Target, a bacterial DUF3892 domain-containing protein: MPQQIFCINRIDHTSPHYRITHVGWPGKKIPAAQAIRNIEQKLESYFVKPPGASHFVDVIVKYREGRPYLTTEADGDKQDNLLSLPECP

Starting minibinder: GNENEEEFENLSLEEMKYRLREYIIMMAAYFRKALATGSKDMFEMLITLYQQYLRLKEVYERR

Co-folded model of the target and the binder:
């Protein structure tokens, strides 16, 4: 069942592999590595509604230098749709 | 729509109470971001969370 992500935790880093440490929604927060595993094992799928968007955007796993990271469709390594979300409390 | 109602119906009463509190906390996070940035879109997301909160509250109150 698809899950909307409402918040992230982040650190200031140049690499997309490390910028997003957690993703979350009301009542739950998981490490980014767990979300990646869930997507790749087809156990869960995630989506966001970015600020200013009229539609939902899927959260996907991309690879850079052989290592996975979370982003959204059409974002690439800037991850703007995820990085625009508030910090998880 | 109905996407969240199916999940809500499967929660225990204690899980619903916890989730209701967590909705309030998340709404506060969006409100603070909206004030800090002046973003109308953050207010729109706050409204989305509020609508989900009201749906969960309705499920909780019927049980």
């Amino acid at each position: 069942m698809p899950q909307q992500i409402f918040c992230i935790n982040r650190i200031d880093h140049t690499s997309p592999h490390y910028r997003i440490t957690h993703v979350g929604w009301p009542g739950k927060k998981i490490p980014a590595a767990q979300a990646i595993r869930n997507i790749e094992q087809k156990l869960e799928s995630y989506f966001v509604k970015p600020p200013g968007a009229s539609h939902f955007v899927d959260v996907i796993v991309k690879y850079r230098e052989g290592r996975p990271y979370l982003t959204t469709e059409a974002d690439g390594d800037k991850q703007d749709n995820l990085l625009s979300l508030p910090e998880c409390p | 729509g109905n996407e969240n109602e199916e999940e809500f119906e499967n929660l225990s009463l204690e899980e619903m109470k916890y989730r209701l509190r967590e909705y309030i906390i998340m709404m506060a996070a969006y409100f603070r971001k909206a004030l800090a940035t002046g973003s109308k879109d953050m207010f729109e997301m706050l409204i989305t969370l509020y609508q989900q909160y009201l749906r969960l509250k309705e499920v909780y109150e019927r049980r």

The structures and binding effects described here all come from computation, not from experiment.

## Round 1: Y30E

Y30E, in the binder's second helix, is predicted to weaken binding relative to the starting design, our first reference. Neither sequence docks convincingly, so contacts cannot explain the cost of trading an aromatic ring for an acid.

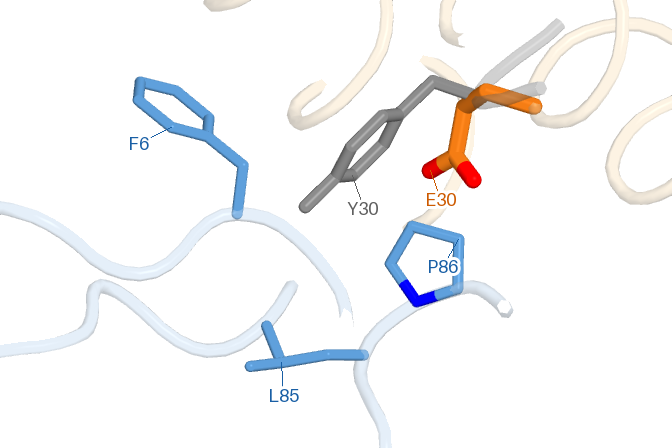
Y30E near target F6, L85 and P86, with the old side chain gray, the new one orange and target residues blue. These views use one predicted model apiece and draw its polar contacts as dashes; a bond that most other predictions lack is treated as absent in the text.

## Round 2: Y18E and Y30R

With Y18E and Y30R, computed binding goes down. Both replace helix 2 tyrosines with charged residues, but there is still no reliable pose, and their effects cannot be separated.

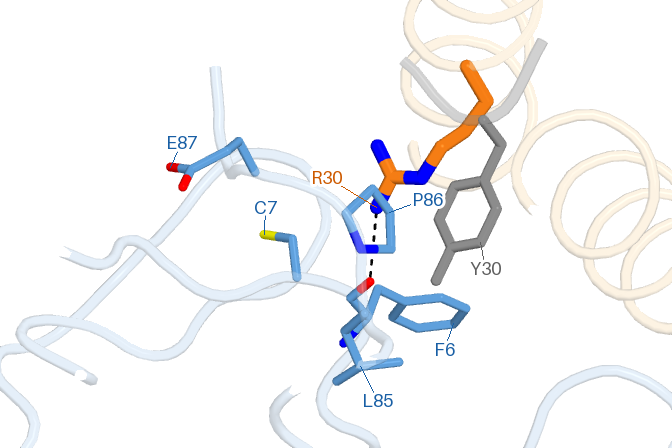
Y30R near target F6, C7, L85, P86 and E87.

## Round 3: M45N

M45N, in helix 3, is predicted to strengthen binding greatly, and it becomes the reference. A defined pose now appears, in which N45 hydrogen-bonds to target Q4 and to the backbone of target K49, also resting against that lysine. Methionine lacks an amide to make these bonds, which plausibly explains why asparagine settles the binder into place.

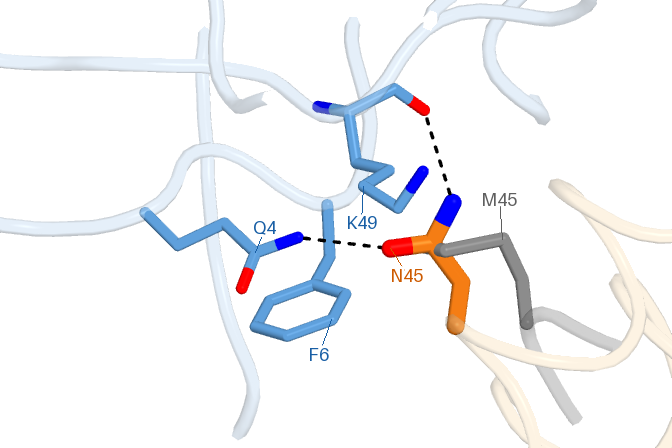
M45N with target Q4, F6 and K49.

## Round 4: E22R

Predicted affinity decreases sharply with E22R. In the reference, E22 on helix 2 lies against target P26 and hydrogen-bonds to the backbone of target G27. With arginine the complex loses its defined pose, perhaps because a longer, positive side chain cannot reproduce glutamate's fit as an acceptor at this loop.

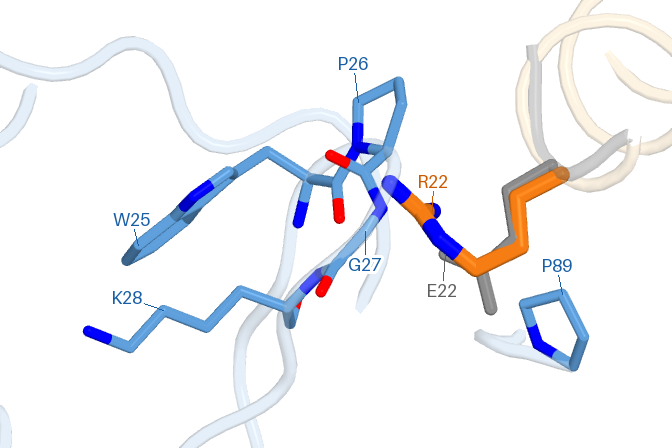
E22R laid onto the earlier pose, near target W25, P26, G27 and K28.

## Round 5: E22K and A29L

The pair E22K and A29L scores far below the reference, and the docking becomes uncertain. Lysine again removes the acid facing target G27, while leucine adds bulk where A29 touches target P86. Round 4 suggests the charge reversal could suffice, so leucine's own effect remains open.

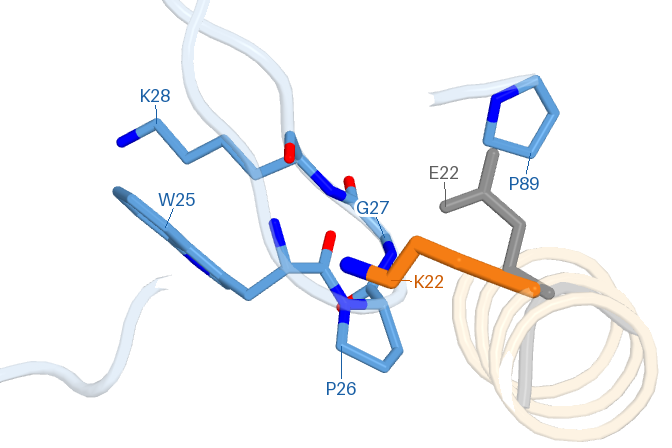
E22K laid onto the earlier pose, near target P26, G27 and K28.

## Round 6: E44Y and L49I

Together, E44Y and L49I are computed to be strongly unfavorable. On helix 3, E44 forms a salt bridge with target K49, and binder L49 sits against target F6 and P26. Tyrosine cannot keep the charge pair, and isoleucine branches closer to the backbone than leucine. Either could account for the loss of a dependable pose.

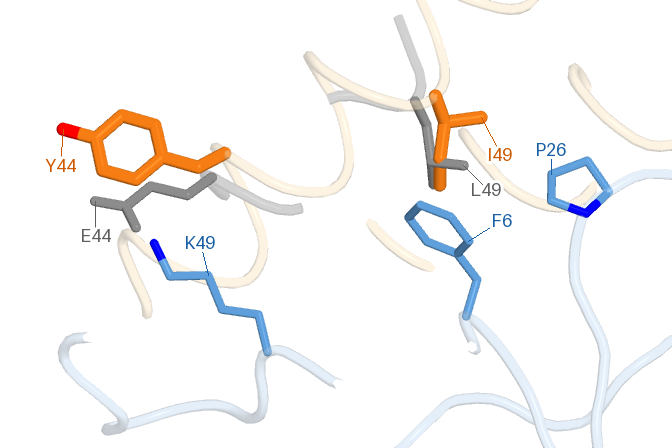
L49I and E44Y with target F6, P26 and K49.

## Round 7: Y30R

Y30R, now alone and on the N45 background, sends computed binding down steeply. Y30 hydrogen-bonds to the backbone of target F6 and packs against F6 and P86, whereas the arginine variant finds no settled position. Arginine can donate hydrogen bonds too, so the missing ring may be what matters, consistent with the earlier results at this position.

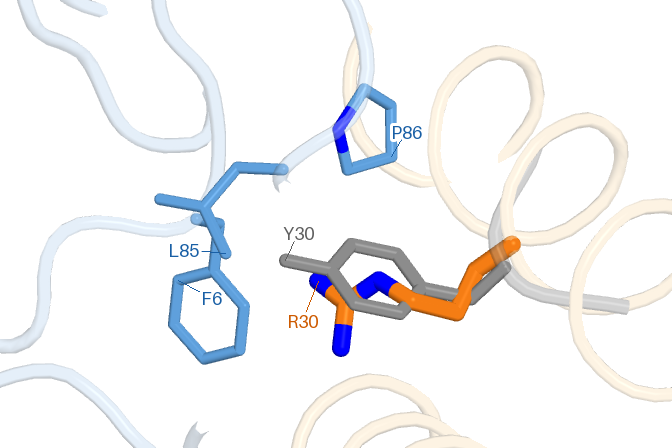
Y30R laid onto the earlier pose, near target F6, L85 and P86.

## Round 8: E22Y and T48S

Combining E22Y with T48S is predicted to weaken binding greatly. Y22 contacts target P26, G27 and P89, but the hydrogen bond to G27 is gone. Binder R19 loses its bond to the target P26 backbone, and binder M26 exchanges target W25 and P26 for P89. Position 48 only grazes the target with either side chain, making the tyrosine the likelier cause, although it is not tested alone.

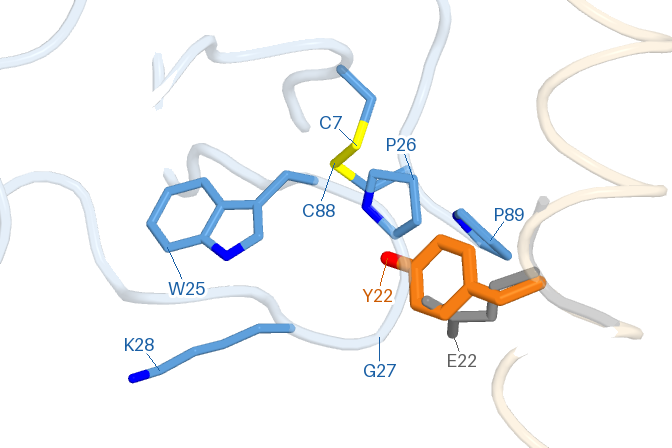
E22Y with target W25, P26, G27 and P89.

## Round 9: E3N

E3N leaves predicted affinity essentially unchanged, and the reference stays. E3, in helix 1, touches the target's terminal M1, while asparagine makes no lasting contact. That peripheral interaction appears dispensable.

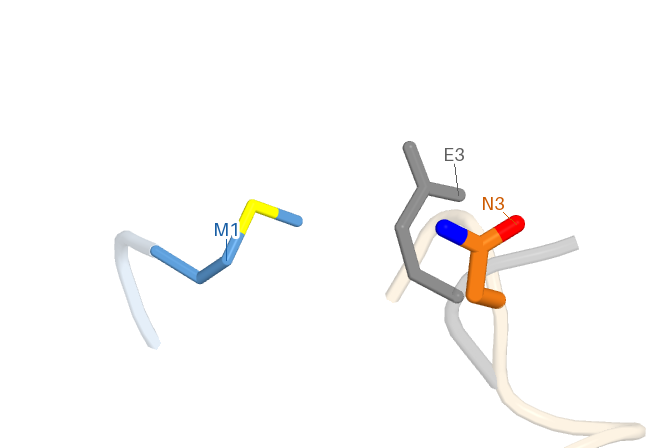
E3N with target M1.

## Round 10: Y23I and M26Q

Predicted affinity decreases greatly with Y23I and M26Q. On helix 2, Y23 leans on target P26, and binder M26 covers target C7, W25 and P26. The mutations remove a ring and put a polar amide against a nonpolar patch. The variant has no trustworthy pose, and either mutation could be responsible.

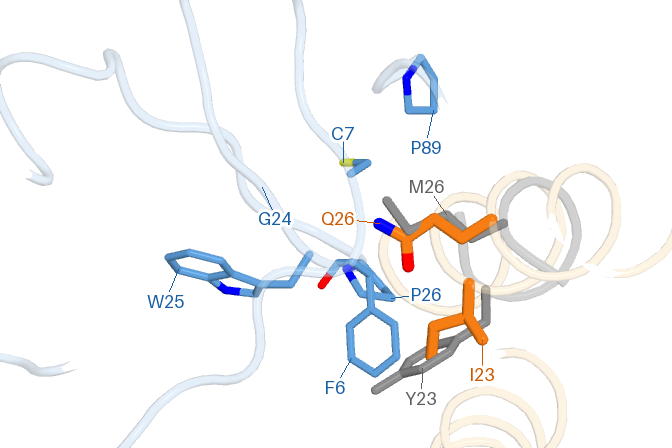
M26Q and Y23I laid onto the earlier pose, near target F6, C7, W25 and P26.

## Round 11: N45Q

N45Q scores below the reference. Glutamine still touches target K49 but loses the hydrogen bonds to its backbone and to target Q4. Binder R19 also loses its bond to target P26. One extra methylene apparently misplaces the amide, suggesting that this site selects for length as well as polarity.

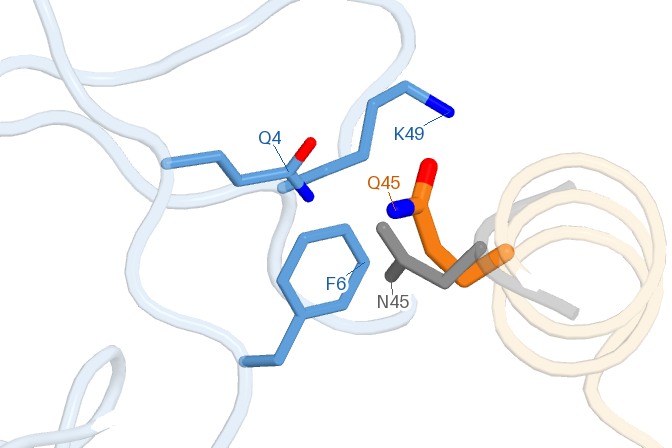
N45Q with target Q4, F6 and K49.

## Round 12: I25R

I25R, in helix 2, is computed to be unfavorable. Arginine touches target P89 just as isoleucine does, but binder R19 lets go of target P26, and binder E22 loses its bond to target G27. The cost may therefore come from a shift in how the helix meets that loop.

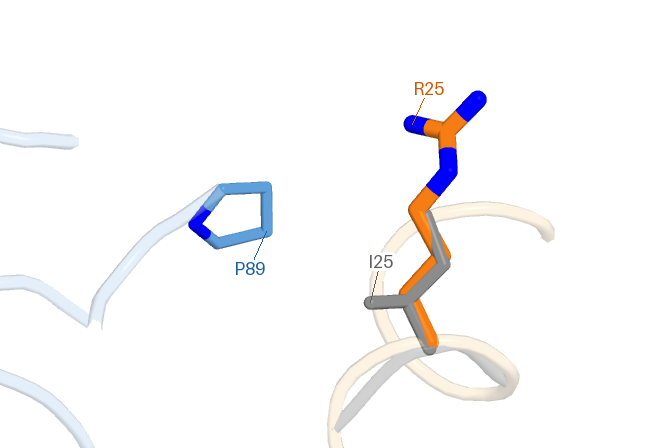
I25R with target P89.

## Round 13: Y23T

Computed binding goes down with Y23T. Threonine still reaches target P26, but the neighboring E22 loses its hydrogen bond to target G27, and binder E3 leaves target M1. A broad ring against the proline probably supports this part of the interface better than a small, branched side chain.

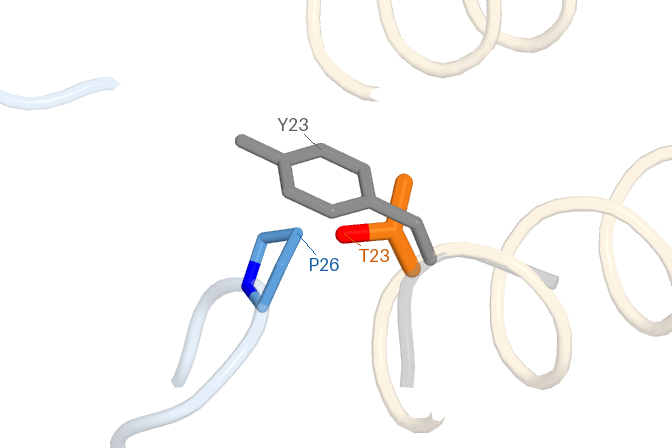
Y23T with target P26.

## Round 14: M26R

M26R is predicted to weaken binding severely, and no clear pose survives. It places a charged group where methionine covers target C7, W25 and P26. Burying a charge against these nonpolar residues is probably costly, and the polar glutamine in round 10 may have met a similar problem.

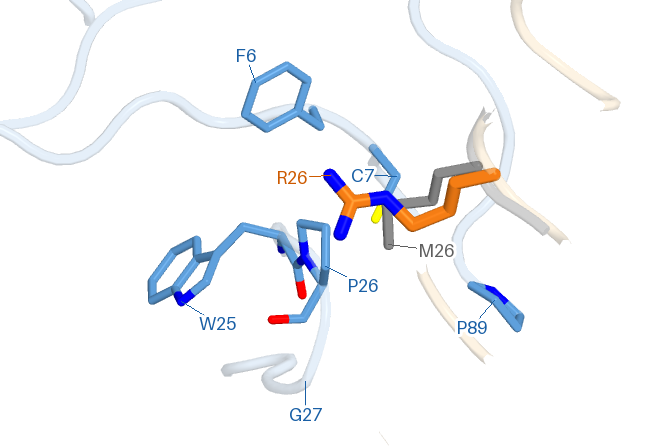
M26R laid onto the earlier pose, near target F6, C7, W25 and P26.

## Round 15: M26F and D41M

With M26F and D41M, predicted affinity increases greatly, and both mutations enter the reference. F26 keeps methionine's contacts with target C7, W25 and P26 and extends to F6 and P89, suggesting that a ring fills this patch more completely.

On helix 3, D41 had formed a salt bridge with target K49, touched P50 and P51, and hydrogen-bonded to the backbone of G52 and A53. M41 instead lies along target K49, A53, S54 and H55, while binder M42 picks up target P50. Binder E44 loses its salt bridge, and R19 its hydrogen bond to target P26. Broader packing seems to outweigh the lost polar interactions, though the gain cannot be assigned to either mutation alone.

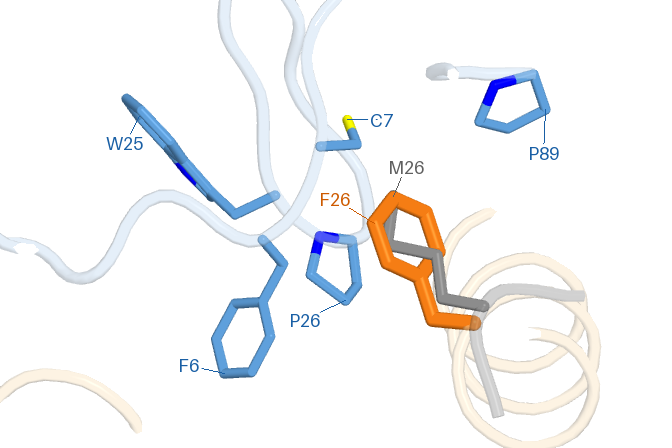
M26F with target F6, C7, W25, P26 and P89.

## Round 16: M41G

M41G scores below the new reference. Glycine only brushes the target loop from P50 to A53, and binder M42 loses its contact with P50. The salt bridge between binder E44 and target K49 returns but evidently does not compensate. Methionine's packing probably contributes, although glycine may also loosen the helix.

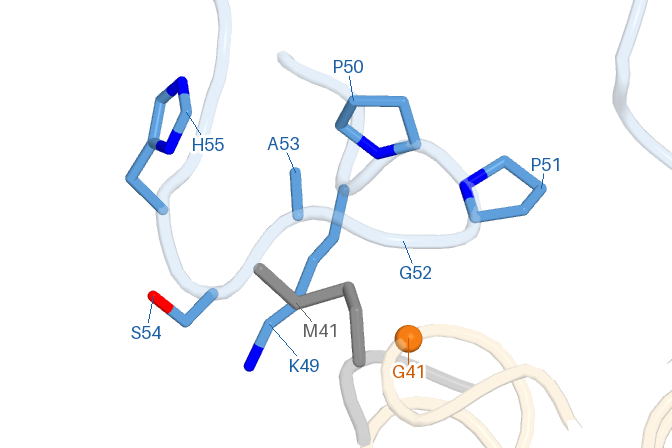
M41G with the target loop from K49 to H55.

## What the target wants

The best design comes from round 15, carries M45N, M26F and D41M, and is predicted to bind far more strongly than the start, with a well-defined interface.

Final sequence: GNENEEEFENLSLEEMKYRLREYIIFMAAYFRKALATGSKMMFENLITLYQQYLRLKEVYERR

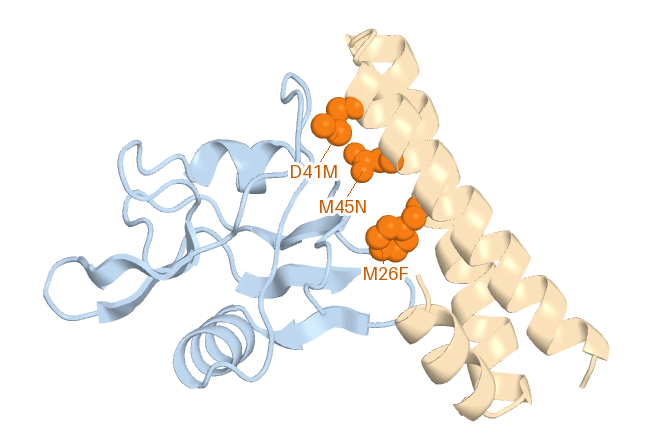
The final complex, with the target pale blue, the binder pale orange and side chains that differ from the start as orange spheres.

The predictions favor a nonpolar center with precisely placed hydrogen bonds around it. On binder helix 2, they favor a large hydrophobic residue at 26, best seen with phenylalanine, over target F6, C7, W25, P26 and P89. Around it they favor tyrosine at 30 against target F6 and P86, tyrosine at 23 and isoleucine at 25 against target prolines, and glutamate at 22 for the target G27 backbone.

On helix 3, they favor asparagine's short amide at 45, linking target Q4 and the K49 backbone, and methionine at 41 along the target's K49 to H55 loop. Binder L49 adds packing on target F6 and P26, though it was never varied alone.

The computed results argue against charged residues at binder positions 26 and 30, arginine at 22 or 25, a longer side chain at 45, and shrinking 23 or 41. Salt bridges to target K49 appear optional, since the best design has none.